A small helical patch poses an awkward chemical problem: its glycine and alanines offer little to grip, while nearby hydrophobic side chains lie among polar groups and a charged arginine. A binder has to cover the nonpolar surface and compensate the polar groups for any water they lose. Here the patch belongs to a stress-response A/B barrel domain-containing protein from Bacillota, and the binder is a nanobody. However plausible they look, all structures and binding effects described are predictions, not measurements.

Target sequence: MVKHIVLWKLKKAQSDNAAGIAASLRSRFKALLGIVDGLTAIDVGVNYNGGEYDLCLVADFTDKKAQEAYQTHPEHLKIKELVHQVICGRTSFDYEYTA

Starting nanobody: QVQLVESGGGLVQPGGSLRLSCVASGFTFSSNTIIIMGWFRQAPGKEREGLSRIFIDPSGYTSYSDSVKGRFTISRDNAKNTVYLQMNSLKPEDTAVYYCARTNGFSFSPSEFDYWGQGTQVTVSS

Backbone model:
């Protein structure tokens, strides 16, 4: 099993729109369930507790190959294009785990 | 060419209701770009104020200004390329010209909206 965690910092002009942007991205990312092989869960949340980043994506995959295939999947790339329009910072963390 | 056309304005008694429509042309409500549509109003001698907005995507996320929350409802019909504003419990202070607008931005600020309709008059009077 693989956990994929991404944090996003929104552009300054977007900083008061976190809830709407998160709702839009969540809907689009959840639509990848059943389309991207090995994607087992995905969600997008708004940071309520301060700090540097505004949004978080958390995704689960069956293995590293599934997570790698996700990165280049055409439907994921469409969503990534939208993310790049609204963010100014990104960091990620991937780890393996046993279910 | 993007066009927005409002309709449904008119004269109404306090406590009454109206439904505004905004028909969009020159783009479709299904796109790979995040499109937000919103309703604004401008009363005589006042600045244009944002009332409500809707994300034109599968989320359908909506938000409202405090002045209209609970009384006004934004909705859409993708097949008709139309956004609606249901206005209930109307008050004399709701008298204004109402505008439909579109943006790829995410602010309620009028400066973030790229396209505007011509406006429709709403008058709340006894």
């Amino acid at each position: 099993m693989v956990k994929h965690i991404v944090l996003w910092k929104l552009k300054k002009a977007q900083s008061d729109n976190a809830a709407g942007i998160a709702a839009s991205l969540r809907s689009r990312f959840k639509a990848l369930l059943g389309i991207v092989d090995g994607l087992t869960a995905i969600d997008v949340g708004v940071n309520y507790n301060g700090g540097e980043y505004d949004l978080c994506l958390v995704a689960d995959f069956t293995d590293k190959k599934a997570q790698e295939a996700y990165q280049t999947h055409p439907e994921h790339l469409k969503i990534k294009e939208l993310v790049h329009q609204v963010i100014c910072g990104r960091t990620s963390f991937d780890y393996e785990y046993t279910a | 060419q993007v066009q927005l056309v409002e309709s449904g304005g008119g004269l109404v008694q306090p406590g009454g209701s109206l439904r505004l429509s905004c028909v969009a042309s020159g783009f479709t409500f299904s796109s790979n770009t995040i499109i937000i549509m919103g309703w604004f109003r401008q009363a005589p001698g006042k600045e244009r104020e944002g009332l409500s907005r809707i994300f034109i995507d599968p989320s359908g996320y909506t938000s409202y200004s405090d002045s209209v929350k609970g009384r006004f409802t934004i909705s859409r019909d993708n097949a008709k390329n139309t956004v609606y504003l249901q206005m209930n419990s109307l008050k004399p202070e709701d008298t204004a010209v109402y505008y439909c607008a579109r943006t790829n931005g995410f602010s309620f600020s009028p400066s973030e909206f790229d396209y505007w309709g011509q406006g429709t008059q709403v008058t709340v009077s006894s």

Numbering is sequential along each chain, with no antibody scheme. Each round changes the template, the best design so far, whose binding loops are CDR1, CDR2 and CDR3.

## Round 1: positions 57 and 61

What do D57->G and Y61->K do in CDR2?

The pair is predicted to be deleterious. In the template, D57 hydrogen-bonds to target S24 and forms a salt bridge with target R28, while Y61 covers target A19, G20 and A23. The variant cannot be placed reliably. Losing either the carboxylate or the flat ring could be responsible.

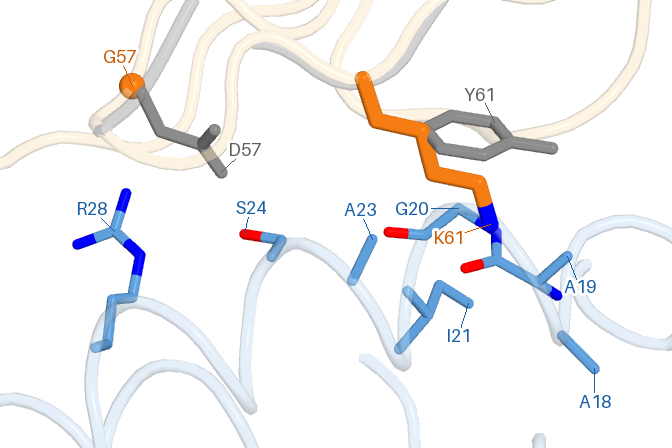
Y61->K and D57->G overlaid on the template's pose, with old side chains gray, new ones orange, and target residues, including A19, G20, S24 and R28, blue. In every panel, a dashed line is a polar contact in that particular model; the text goes by what most predictions agree on, which may be fewer bonds.

## Round 2: position 34

How does I34->D in CDR1 fare?

The variant is predicted to bind more weakly. I34 rests against target L82, whereas the aspartate variant has no dependable placement. A charge is probably costly beside that hydrophobic side chain.

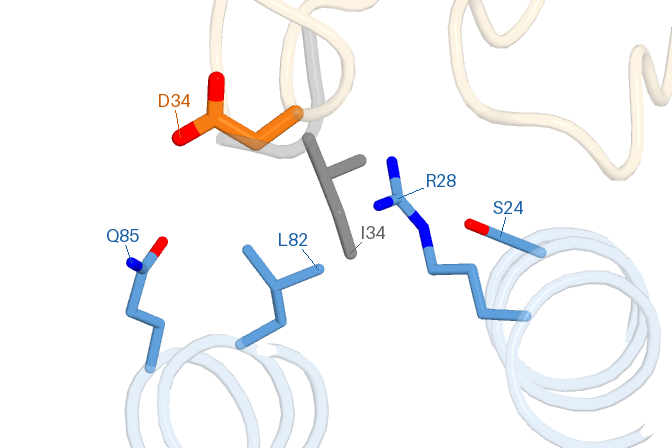
I34->D overlaid on the template's pose, near target S24, R28, L82 and Q85.

## Round 3: positions 34, 55 and 114

What follows from I34->L, F55->Y and D114->N, one in each loop?

The predicted effect is positive, and all three enter the template. Y55 covers target G20 and S24 as F55 did, while adding a hydroxyl. L34 trades packing against target L82 for glancing contact with S24 and R28. Binder position 114 has no steady contact before or after, and binder F106 stops packing against target Q14 and N17. These contacts do not explain the gain.

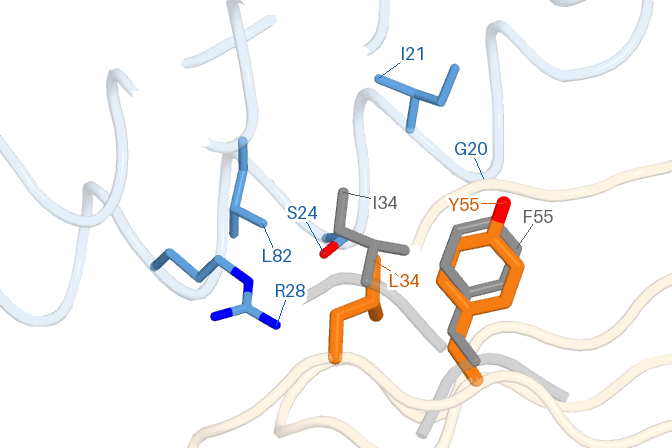
F55->Y and I34->L with target G20, I21, S24, R28 and L82.

## Round 4: positions 106 and 108

What happens with F106->G and F108->G in CDR3?

The result is a predicted loss. F106 lies against target I21, S24 and V86, and F108 against target N17. With both rings gone, the binding geometry is uncertain. Glycine probably leaves this surface uncovered and may also loosen the loop.

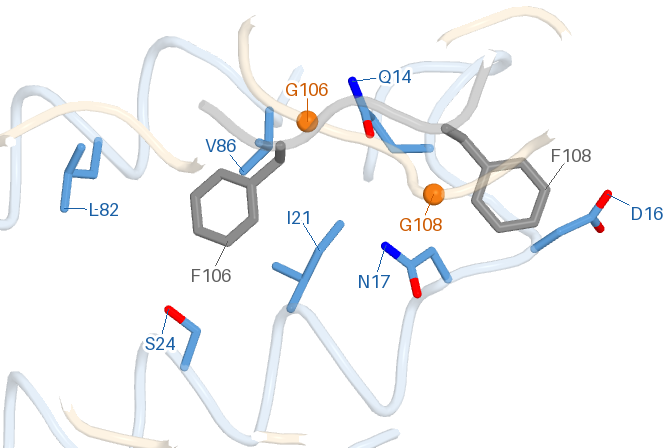
F106->G and F108->G with target N17, I21, S24 and V86.

## Round 5: positions 57, 59 and 106

How do D57->V and S59->F in CDR2 combine with F106->S in CDR3?

Together they are predicted to be strongly deleterious, and no trustworthy complex emerges. Valine cannot reproduce D57's polar bonds to target S24 and R28. Phenylalanine may crowd target A23, where S59 fits, and serine offers target I21 and V86 little nonpolar surface. The individual costs cannot be separated.

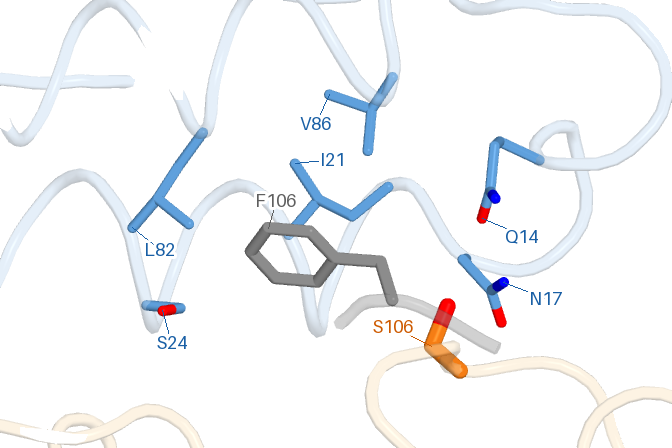
F106->S overlaid on the template's pose, near target I21, S24 and V86.

## Round 6: positions 57 and 61

What is the effect of D57->Q with Y61->T?

A large loss is predicted, with the nanobody's placement unresolved. Glutamine can form hydrogen bonds but lacks the charge that pairs with target R28. Threonine is probably too small to span target A19, G20 and A23 as tyrosine does.

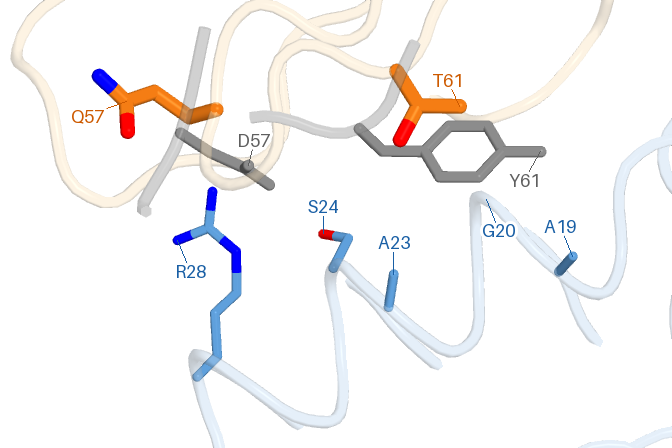
Y61->T and D57->Q with target A19, G20, A23, S24 and R28.

## Round 7: position 57

What does D57->T do alone?

Its predicted effect is strongly negative, and the variant finds no convincing fit. This time the cost belongs to one position. A hydroxyl might still bond to target S24, but it cannot replace the salt bridge to target R28, which suggests that the charge matters.

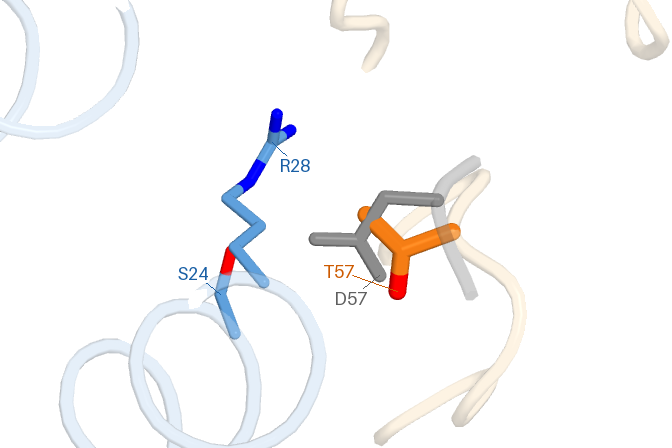
D57->T overlaid on the template's pose, beside target S24 and R28.

## Round 8: position 57

And what about D57->I?

This variant is predicted to bind far more weakly than the template, again without a reliable placement. Isoleucine offers no polar partner to target S24 or R28. Every replacement tried for binder D57 removes its negative charge, a plausible common cause.

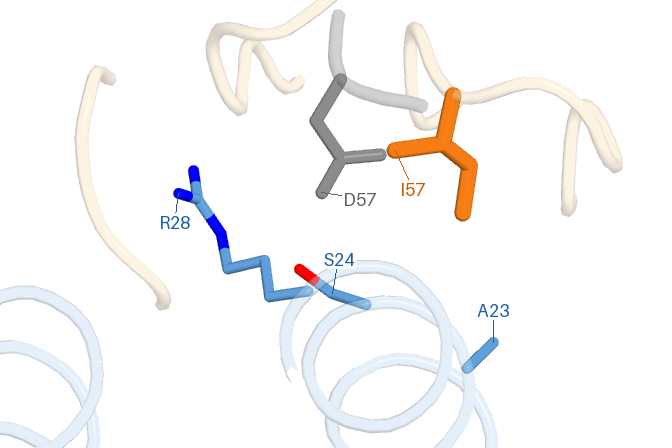
D57->I with target A23, S24 and R28.

## Round 9: position 34

How does CDR1 respond to L34->Y?

The change is predicted to be deleterious. L34 grazes target S24 and R28, and tyrosine keeps those faint contacts while also brushing target L82. The contacts alone do not explain the loss. Taken with the aspartate result, it suggests a preference for a medium-sized aliphatic side chain.

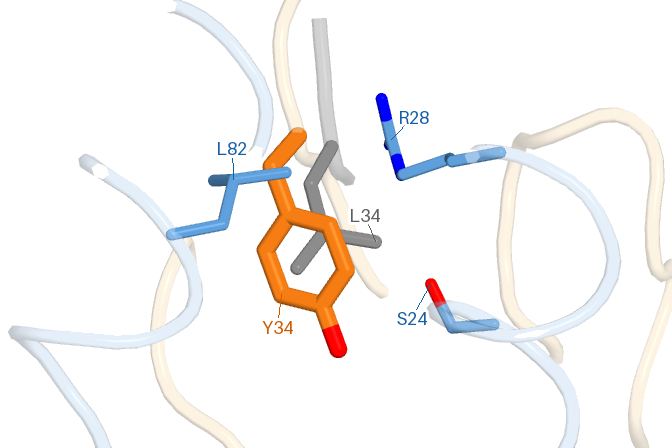
L34->Y with target S24, R28 and L82.

## Round 10: position 105

What comes of G105->L in CDR3?

It brings a large predicted gain and joins the template. Glycine has no steady target contact, while leucine just reaches target Q85. So light a touch hardly accounts for the size of the effect. Leucine also restricts the backbone more than glycine does, so it may steady the neighboring binder residue F106.

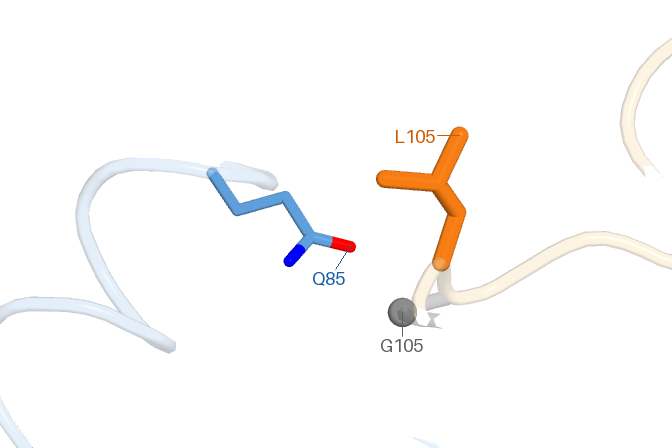
G105->L beside target Q85.

## Round 11: positions 53, 59 and 106

What do R53->L and S59->H in CDR2 do alongside F106->K?

The predicted effect is strongly negative, and no clear binding mode remains. Leucine cannot supply R53's hydrogen bond to target N17, and histidine is bulkier than the serine beside target A23. F106, which now also has a backbone hydrogen bond with target Q14, gives way to a charged residue that probably suits target I21 and V86 poorly.

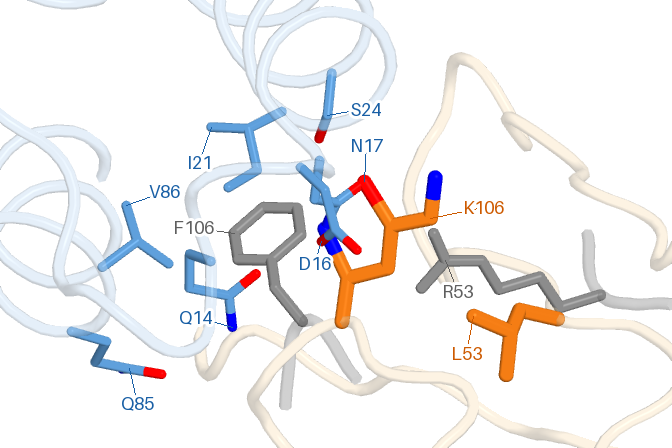
F106->K and R53->L with target Q14, N17, I21, S24 and V86.

## Round 12: positions 53 and 61

How does the pairing of R53->L and Y61->M turn out?

Much weaker binding is predicted, with the complex poorly defined. The arginine that bonds to target N17 is again removed. Methionine is hydrophobic, but its flexible chain may cover target A19, G20 and A23 less well than a ring. Neither change is tested alone.

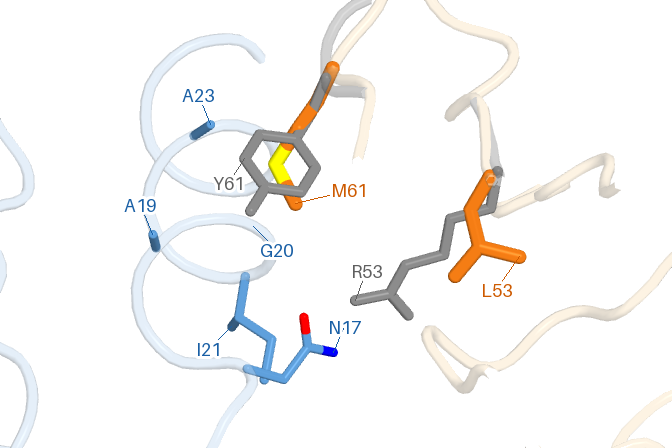
Y61->M and R53->L overlaid on the template's pose, near target N17, A19, G20 and A23.

## Round 13: positions 31, 55 and 106

What happens when S31->D, Y55->A and F106->H alter all three loops?

The set is predicted to be strongly deleterious, leaving no dependable structure. S31 has no steady target contact at this stage. Y55 covers target G20 and S24 and now hydrogen-bonds to target N17, roles for which alanine is ill equipped. Histidine keeps a ring at binder position 106, but may be too polar for target I21 and V86.

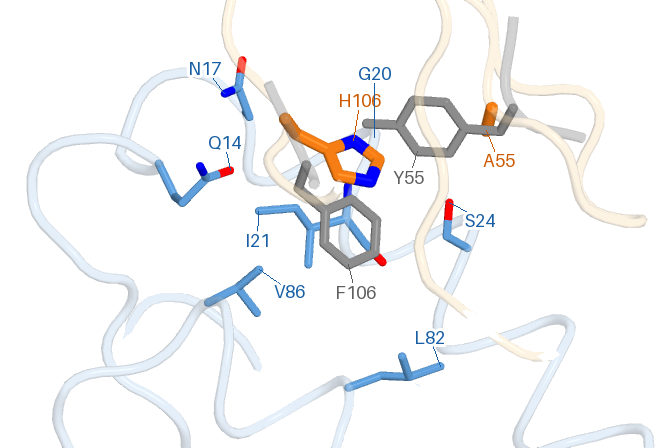
F106->H and Y55->A with target N17, G20, I21, S24 and V86.

## Round 14: positions 55, 61 and 104

Where do Y55->R, Y61->R and N104->G lead?

They lead to a large predicted loss, with the variant's orientation uncertain. The two CDR2 tyrosines cover the target helix at A19, G20, A23 and S24, and flexible, charged arginines probably match this shallow surface poorly. In CDR3, N104 only skims target Q85, though glycine could also alter that loop.

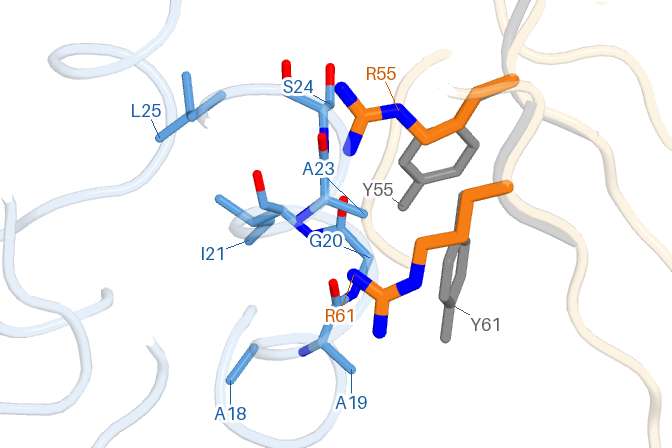
Y55->R and Y61->R overlaid on the template's pose, near target A19, G20, A23 and S24.

## Round 15: positions 58 and 112

What results from P58->G in CDR2 and E112->D in CDR3?

The variant is predicted to bind more tightly, and both changes carry forward. Glycine, like proline, only brushes target S27, and neither acidic residue makes steady target contact. The contacts at these positions offer no explanation. A freer backbone beside binder D57 might help, but neither change is isolated.

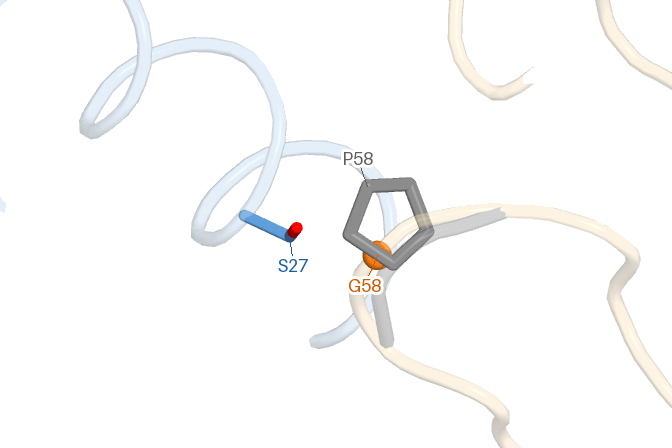
P58->G beside target S27.

## Round 16: positions 31, 34 and 106

How do S31->T and L34->I in CDR1 fare with F106->M?

The predicted loss is large. S31 has gained a backbone hydrogen bond with target R28, which fades to a light touch with threonine. L34 now rests against target L82, whereas isoleucine only grazes target S24, L82 and V86.

F106 contacts target I21, S24 and V86, with backbone hydrogen bonds to target Q14 and Q85. Methionine instead lies against target N17 and forms a backbone hydrogen bond there. Binder Y55 and S59 also lose their hydrogen bonds to target N17 and S27, respectively. The ring may help position the whole interface, though the CDR1 changes could contribute.

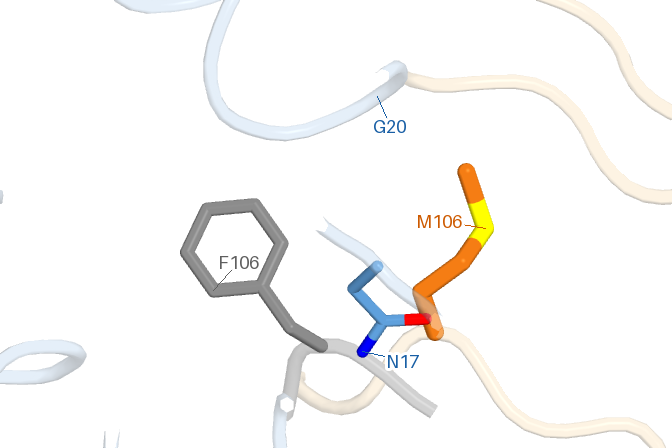
F106->M near target N17 and G20, with the old binder overlaid on the new pose.

## The resulting design

The best design comes from round 15 and carries I34->L, F55->Y, P58->G, G105->L, E112->D and D114->N. It shows a large predicted gain over the start, and its interface is modelled with moderate confidence.

Final nanobody: QVQLVESGGGLVQPGGSLRLSCVASGFTFSSNTLIIMGWFRQAPGKEREGLSRIYIDGSGYTSYSDSVKGRFTISRDNAKNTVYLQMNSLKPEDTAVYYCARTNLFSFSPSDFNYWGQGTQVTVSS

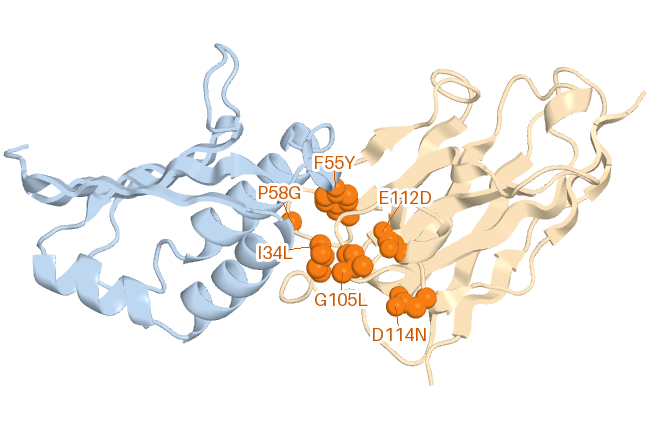
The final complex, with the target pale blue, the binder pale orange, and side chains that differ from the start as orange spheres.

## What the target wants

The predictions favor a CDR2 that combines flat rings with polar anchors. The clearest preference is for aspartate at binder position 57, facing target S24 and R28. Binder Y55 and Y61 cover the helix around target G20, R53 bonds to target N17, and a small S59 fits beside target A23, although these positions are only changed in combinations.

In CDR3, the predictions favor leucine at 105 against target Q85 and, again from combined changes, phenylalanine at 106 against target I21 and V86. In CDR1, they favor an aliphatic residue at 34 near target L82. They argue against neutralizing binder position 57, placing aspartate or tyrosine at 34, or exchanging the rings at 55, 61 and 106 for small, charged or flexible side chains.